Engineer: The target is an ARM repeat superfamily protein from Mesangiospermae, possibly a single domain of it: MTIQNLFASALAHPTSPDVRIAALGAAVNLVQCLSINSDQDKMQDLLPAMMRALTDCLNSGQEASAQEALELLVELAGSESRFLRRQIADVEGAMLQVAEAAQLEDGTRHLAVEFVITLAEARERAPGLMRRLLEI

The starting nanobody, numbered sequentially, is: EVQLVESGGGLVQPGGSLRLSCTASGMRSPNDDMGWYRQAPGNQRELAATITSGGSIKYADSVKGRFTISRDKNTVYLQMNSLKPEDTAVYYCHLRPSENRLLRFKYWGQGTQVTVSS

Predicted complex (target, then binder):
Amino acid sequence: MTIQNLFASALAHPTSPDVRIAALGAAVNLVQCLSINSDQDKMQDLLPAMMRALTDCLNSGQEASAQEALELLVELAGSESRFLRRQIADVEGAMLQVAEAAQLEDGTRHLAVEFVITLAEARERAPGLMRRLLEI
Amino acid sequence: EVQLVESGGGLVQPGGSLRLSCTASGMRSPNDDMGWYRQAPGNQRELAATITSGGSIKYADSVKGRFTISRDKNTVYLQMNSLKPEDTAVYYCHLRPSENRLLRFKYWGQGTQVTVSS
Repeated sequence: MTIQNLFASALAHPTSPDVRIAALGAAVNLVQCLSINSDQDKMQDLLPAMMRALTDCLNSGQEASAQEALELLVELAGSESRFLRRQIADVEGAMLQVAEAAQLEDGTRHLAVEFVITLAEARERAPGLMRRLLEI
Repeated sequence: EVQLVESGGGLVQPGGSLRLSCTASGMRSPNDDMGWYRQAPGNQRELAATITSGGSIKYADSVKGRFTISRDKNTVYLQMNSLKPEDTAVYYCHLRPSENRLLRFKYWGQGTQVTVSS
């Protein structure tokens, strides 16, 4: 059993949002501990499962849990933007869909906006740094 | 802002018919799935019918042959014939954008009540 399989099982817990959120927090912490690109690449399959934890809360009307998931994902975007880079259009599009949903509470929608802003800021620093290195 | 507005619910006798409609506004993509879920008191929300932008249709077994889903651009219809008391529920329009593979988020309407009773 791989670590990915254990996280995926808990992230998709069928009845408990608390288990899904705890698993999401643990998954974010794991990614934050993986500073080597090849290790983060091995964990790319976790991202769909991490997003599923949010999606299940949203689709079941569990907005308090959805906000907890969003807060964790905002932390991930700010600290580990390169983990998101291969799926960035899909992740940003997903959060924009949440931000545009009239059915959701303002707090939920604002967290989705915060994710997009946080990720955009993290990406701009990385491209700017690469551009500076190429100019030396 | 994406918003779905349902209409057409009401009270009808067993064996009767109703036609539900739902219009989506604020959508950014033409590639989406639309459809209807329903929720009876004390039950979980369940699928009744879906239709893709390409016209592929799926029905719940409990409504096959009695319900017909159709779509005109951003408006989806549900023709409900031969209604039974078991069809009593709040019917929710849903829209799932097909563009995003990571978020299977569904937009929902506020629901319209269908009551089948003598």

Analyst: Every structure and outcome here is a computational prediction, and none comes from an assay.

Engineer: Round one makes N100H, R104Y and Y107L in the binder's CDR3. Asn100 and Tyr107 hydrogen-bond to the target's backbone at Asp90 and Gln97 respectively, and Arg104's backbone bonds to target Asn59. What happens?

Analyst: The set is predicted to be damaging. No reliable pose emerges, and the edits' effects can't be separated.

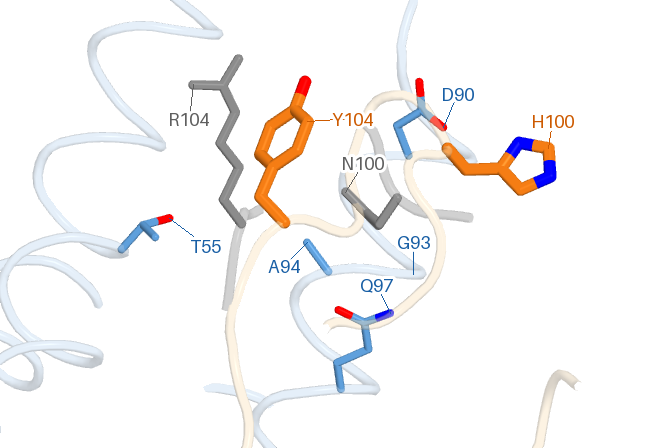
N100H and R104Y laid onto the earlier pose near target Asp90, Ala94 and Gln97, with old side chains gray, new ones orange and target residues blue. Each close-up shows one of several predicted models, with close polar atoms joined by dashes; a bond that most other predictions lack is treated as absent in the text.

Engineer: What about R28H with L103P? Arg28, in CDR1, forms a salt bridge with target Glu100, while Leu103, in CDR3, rests against target Thr55 and Ala94.

Analyst: That is a poorer predicted binder, with uncertain placement. Histidine may give up the salt bridge, and proline could distort the loop.

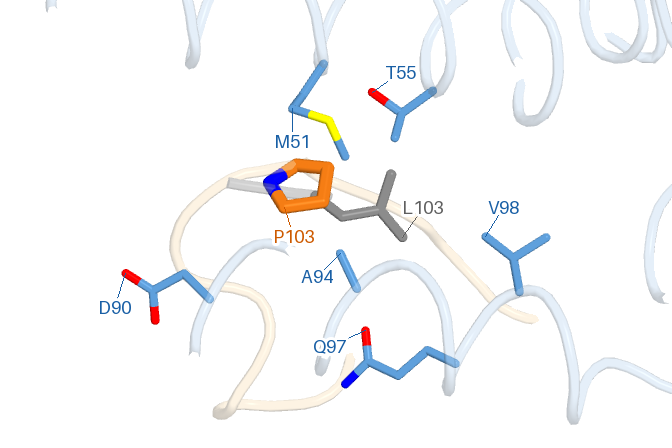
L103P with target Met51, Thr55 and Ala94.

Engineer: And Y107H alone? Besides its hydrogen bond, the tyrosine lies against target Gln97 and Ala101.

Analyst: It is predicted to be damaging, and the pose is unresolved. A smaller, more polar ring probably covers that patch less well.

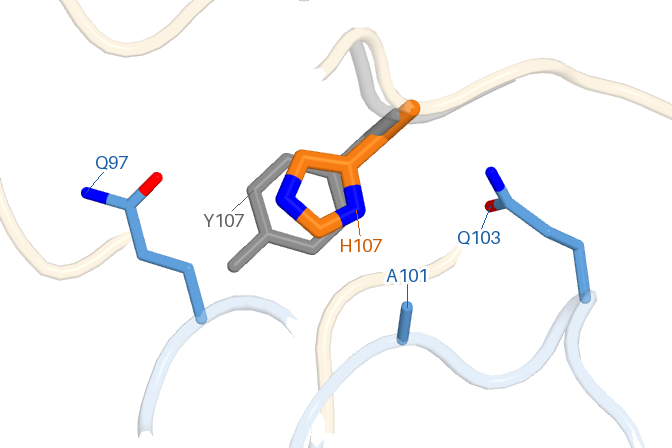
Y107H with target Gln97, Ala101 and Gln103.

Engineer: Next come N31D in CDR1 and I57T in CDR2. Neither original residue touches the target consistently.

Analyst: Both together are predicted to be tolerated, with no real change, so the start remains the running best. The new residues also stay off the target, which likely explains it. Elsewhere, binder Gln3 meets target Ala102 and binder Arg101 bonds to target Gln87.

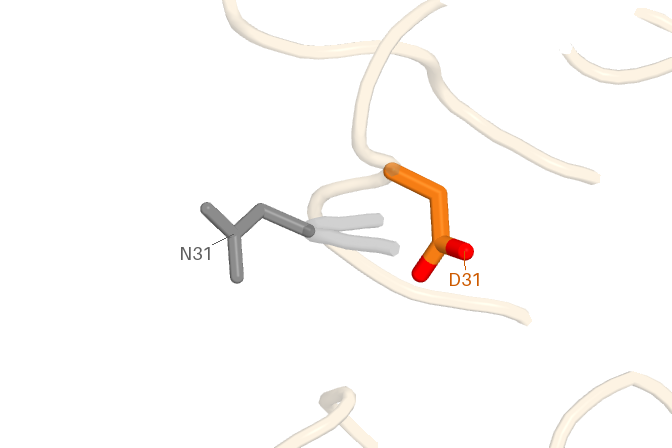
N31D, with the old binder laid onto the new pose and no target residue close enough to draw.

Engineer: How do L102F and F105P fare? Both are in CDR3, where Leu102 nestles among target Pro48, Met51, Gln87, Asp90 and Val91, and Phe105 contacts target Leu58, Ala101 and Leu104.

Analyst: The result is a far poorer predicted binder that finds no dependable pose. Phenylalanine may crowd leucine's site, while proline removes a large hydrophobic side chain and constrains the backbone.

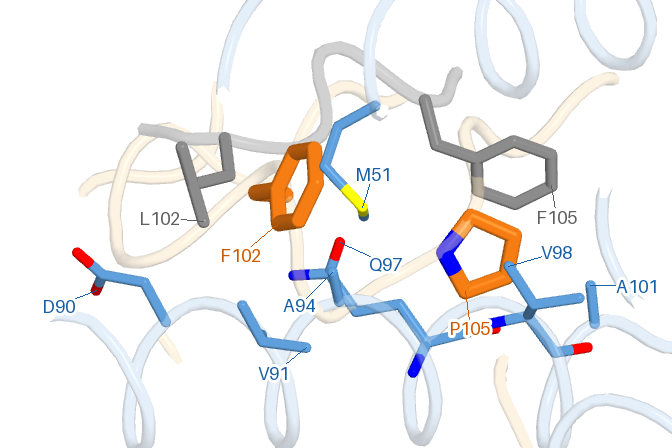
L102F and F105P laid onto the earlier pose near target Met51, Val91 and Ala101.

Engineer: Suppose Y107D replaces the ring that sits on target Gln97 and Ala101?

Analyst: This edit is predicted to be damaging. Its contacts are uncertain, but a short, charged side chain seems ill suited to covering alanine.

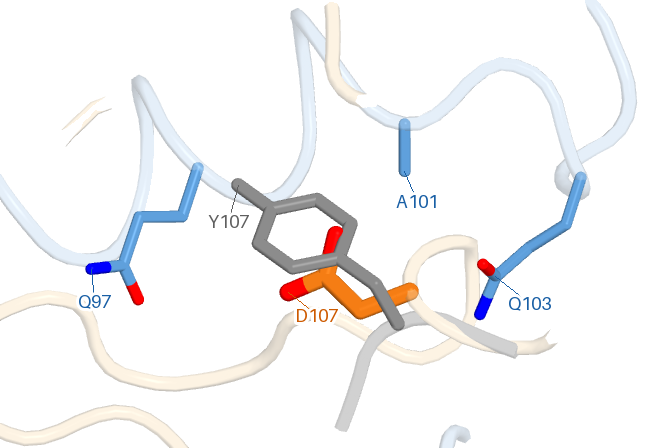
Y107D laid onto the earlier pose near target Gln97, Ala101 and Gln103.

Engineer: Now R101A and R104S, in CDR3. Arg101 only grazes target Asp90, and Arg104 reaches target Asn59 through its backbone.

Analyst: The pair is predicted to be tolerated, about level with the running best, which stays. Ala101 still grazes the aspartate, Ser104 keeps the backbone bond, and binder Gln3 picks up target Ala102. Neither arginine side chain appears essential.

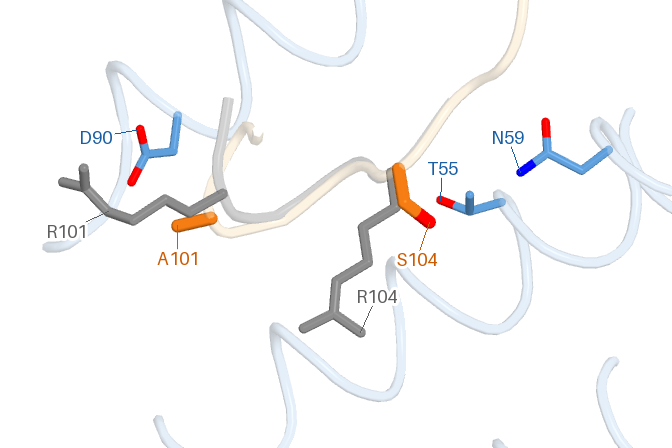
R104S and R101A with target Thr55, Asn59 and Asp90.

Engineer: What of E99D with L102Y? CDR3's Glu99 has no lasting contact, whereas Leu102 fills the site around target Pro48, Met51 and Val91.

Analyst: They give a poorer predicted binder with no settled pose. Tyrosine may be too bulky there, though the aspartate could contribute.

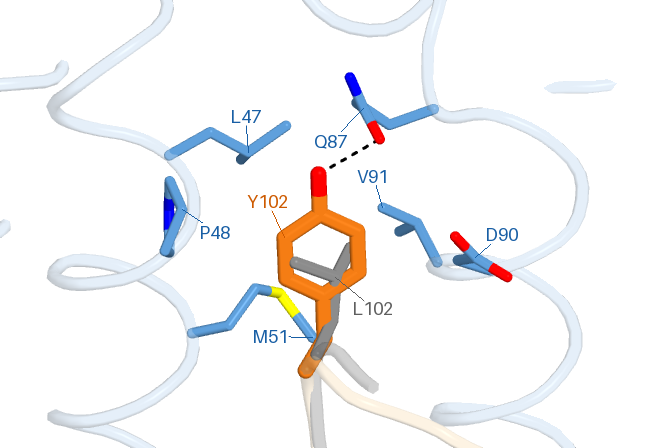
L102Y with target Pro48, Met51, Asp90 and Val91.

Engineer: Take L103F and K106L. Leu103 touches target Thr55 and Ala94, and the backbone of CDR3's Lys106 bonds to target Asn59 and Gln103.

Analyst: Predicted to be advantageous, this pair enters the running best. Phe103 additionally reaches target Met51, Leu54 and Val98, while Leu106 keeps the backbone bonds and leans on Asn59. Binder Phe105 gains target Val98, and binder Leu102 loses Val91. Broader nonpolar contact probably helps, but neither edit can claim the credit alone.

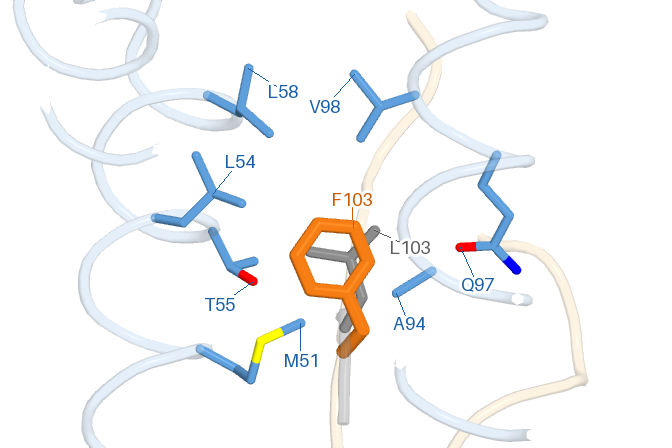
L103F with target Met51, Leu54, Thr55 and Val98.

Engineer: Then R101P and F105L? Arg101 now has no consistent contact, and Phe105 lies against target Leu58, Gln97, Val98, Ala101 and Leu104.

Analyst: That combination is predicted to be severely damaging, leaving the pose unclear. Since alanine was acceptable at binder position 101, proline's backbone restriction is a suspect, but the leucine's part isn't isolated.

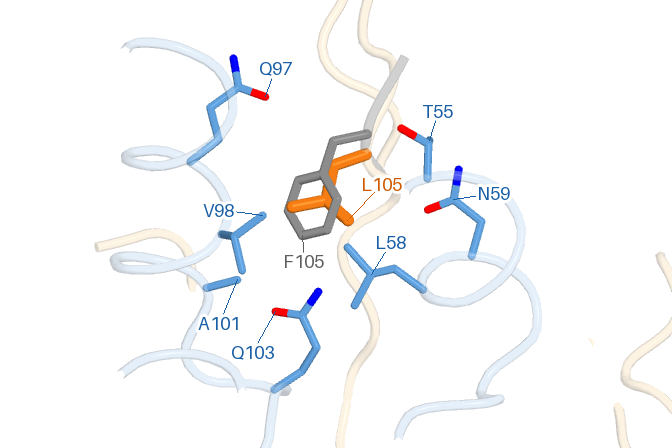
F105L with target Leu58, Gln97, Val98 and Ala101.

Engineer: What does Y107F do? Tyr107 still sits on target Gln97 and Ala101, bonding to the former's backbone.

Analyst: It makes a better predicted binder and is carried forward. Phe107 keeps the packing without the hydrogen bond. Together with histidine and aspartate, this suggests the patch prefers a large nonpolar ring and doesn't need the hydroxyl.

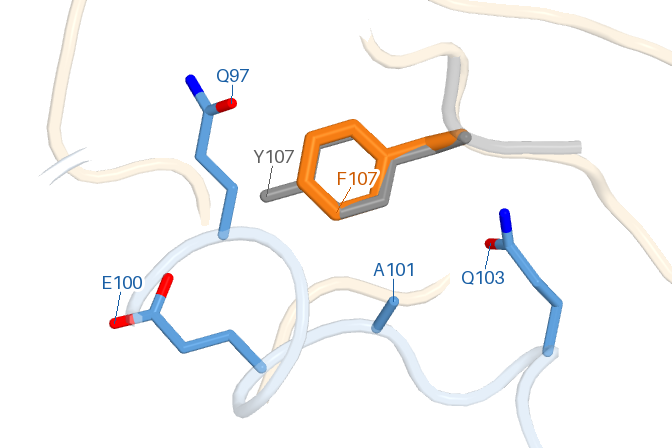
Y107F with target Gln97, Glu100 and Ala101.

Engineer: Consider L102G, F103M and F105T. On the target, Leu102 touches Pro48 and Met51, Phe103 spans Met51 to Val98 across the helices, and Phe105 covers Leu58 and Ala101.

Analyst: A much poorer predicted binder results, with no trustworthy pose. Glycine and threonine strip away hydrophobic bulk, which plausibly matters, though methionine's share is unknown.

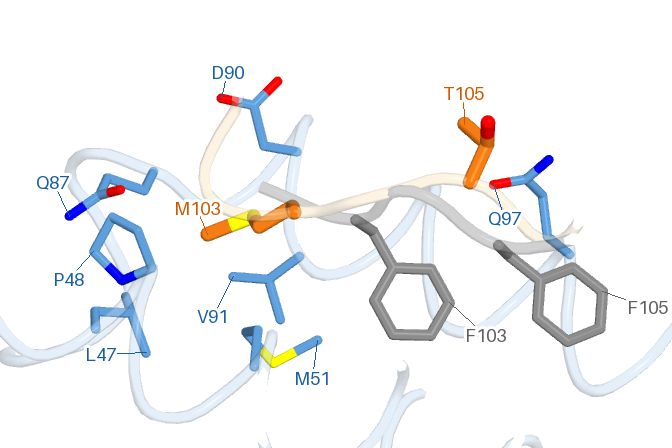
F103M and F105T with target Pro48, Met51, Val91 and Gln97.

Engineer: And N100Y with F105Y? Asn100 touches target Asp90 and bonds to its backbone, while Phe105 contacts target Leu58, Gln97, Ala101 and Leu104.

Analyst: These are predicted to be strongly damaging, and the binder can't be placed reliably. Tyr100 may be too large for asparagine's bond, or Tyr105 may push a hydroxyl into nonpolar surroundings.

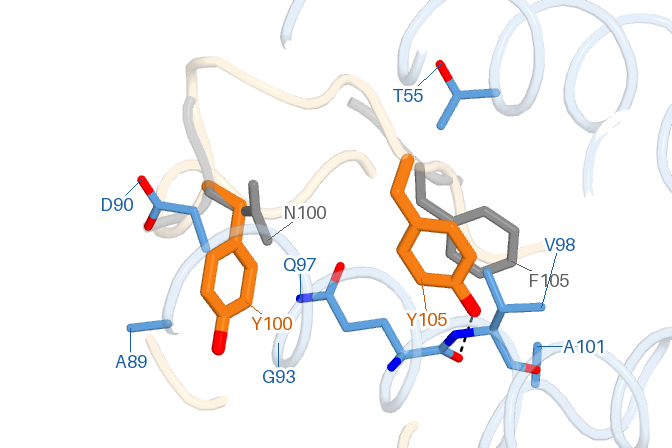
F105Y and N100Y with target Asp90, Gln97, Val98 and Ala101.

Engineer: How about L102D and L106Q? Leu102 sits by target Pro48, Met51, Gln87 and Asp90. Leu106 leans on target Asn59, with backbone bonds to it and Gln103.

Analyst: The variant is a far poorer predicted binder, without a clear pose. Asp102 would put negative charge beside target Asp90 and nonpolar residues, and glutamine may weaken the packing on Asn59.

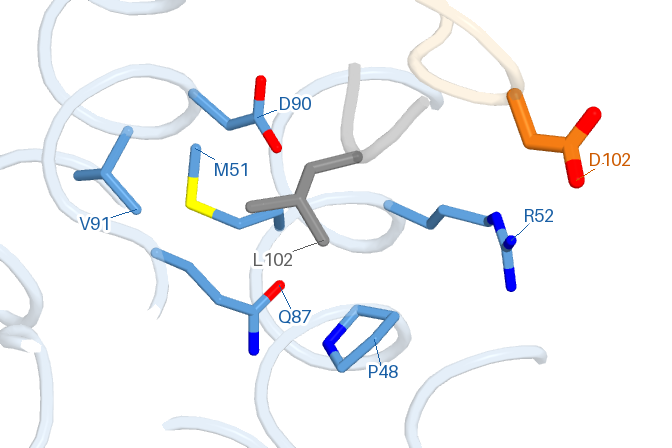
L102D laid onto the earlier pose near target Pro48, Met51 and Asp90.

Engineer: Next are D32Y, F103L and F105L. Asp32, in CDR1, has no steady contact. Phe103 touches target Met51, Leu54, Thr55, Ala94 and Val98, and Phe105 touches target Leu58, Gln97, Ala101 and Leu104.

Analyst: The set is predicted to be advantageous and becomes the running best. Tyr32 stays off the target. Leu103 retains the ring's contacts and adds Gln97, Leu105 keeps Leu58 and Gln97, and both backbones bond to Gln97. Binder Arg28 gains a salt bridge to target Glu135 and binder Arg101 engages Gln87 and Asp90, while the binder's first residues lose their polar contacts.

Smaller side chains may let the loop settle differently, though no edit is isolated. Leucine evidently can work at 105, which points further toward proline in the earlier R101P pairing.

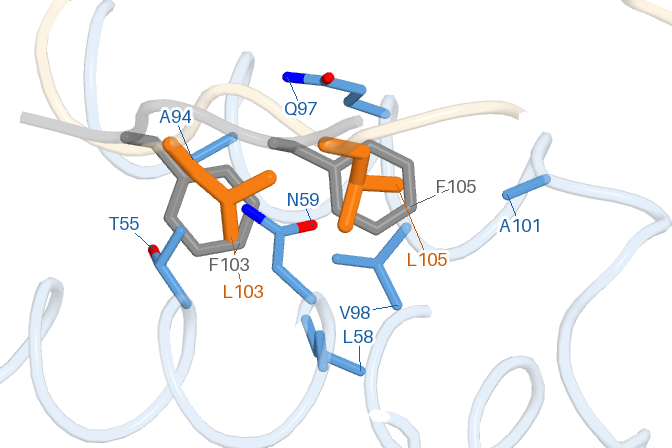
F103L and F105L with target Thr55, Leu58, Ala94 and Gln97.

Engineer: What about P97L and S98L in CDR3? Pro97 just brushes target Gln97, and Ser98 makes no regular contact.

Analyst: They yield a better predicted binder and are kept. Leu97 still only brushes the glutamine, and Leu98 stays clear. Binder Arg28 loses its packing on target Glu100 and its bridge to Glu135, and binder Leu103 loses Leu54. The contacts don't explain the gain.

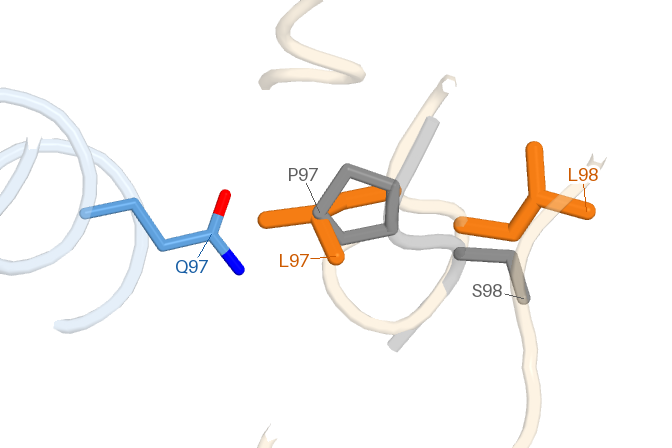
P97L and S98L with target Gln97.

Engineer: Which design is best overall?

Analyst: This last one, carrying D32Y, P97L, S98L, F105L, K106L and Y107F, with position 103 back to leucine. It is a far better predicted binder than the start, though its modelled interface is only moderately confident: EVQLVESGGGLVQPGGSLRLSCTASGMRSPNYDMGWYRQAPGNQRELAATITSGGSIKYADSVKGRFTISRDKNTVYLQMNSLKPEDTAVYYCHLRLLENRLLRLLFWGQGTQVTVSS

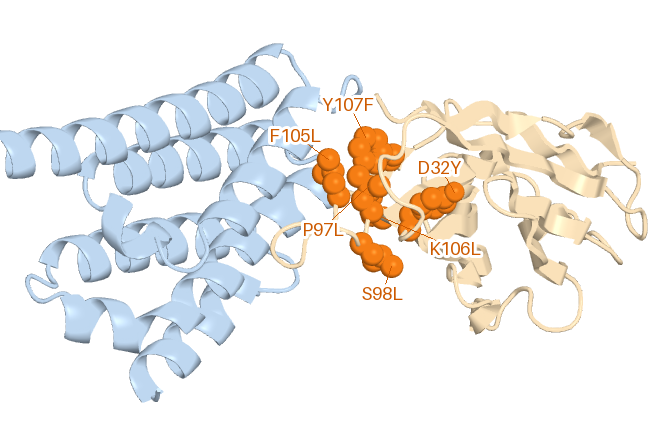
The final complex, with the target pale blue, the binder pale orange and side chains that differ from the start as orange spheres.

Engineer: So what does this target want from a binder?

Analyst: The predictions favor a hydrophobic CDR3 lying across the target's helices. That means leucine at 102 against target Pro48, Met51 and Val91, leucine or phenylalanine at 103 over Ala94 and Val98, and either at 105 against Leu58, with leucine at both in the best design. Phenylalanine suits 107, beside target Ala101, and the favored designs have leucine at 106, against Asn59.

Polar contacts frame that core. The binder's backbone at 104, 106 and framework Trp108 bonds to target Asn59 or Gln103, Asn100 bonds to the backbone of Asp90, and Arg28 pairs with Glu100.

The predictions disfavor histidine or aspartate at 107. With less certainty, because those edits came in combinations, they also argue against new prolines in CDR3, aromatic rings, glycine or aspartate at 102, polar side chains at 105, and rings in place of Asn100.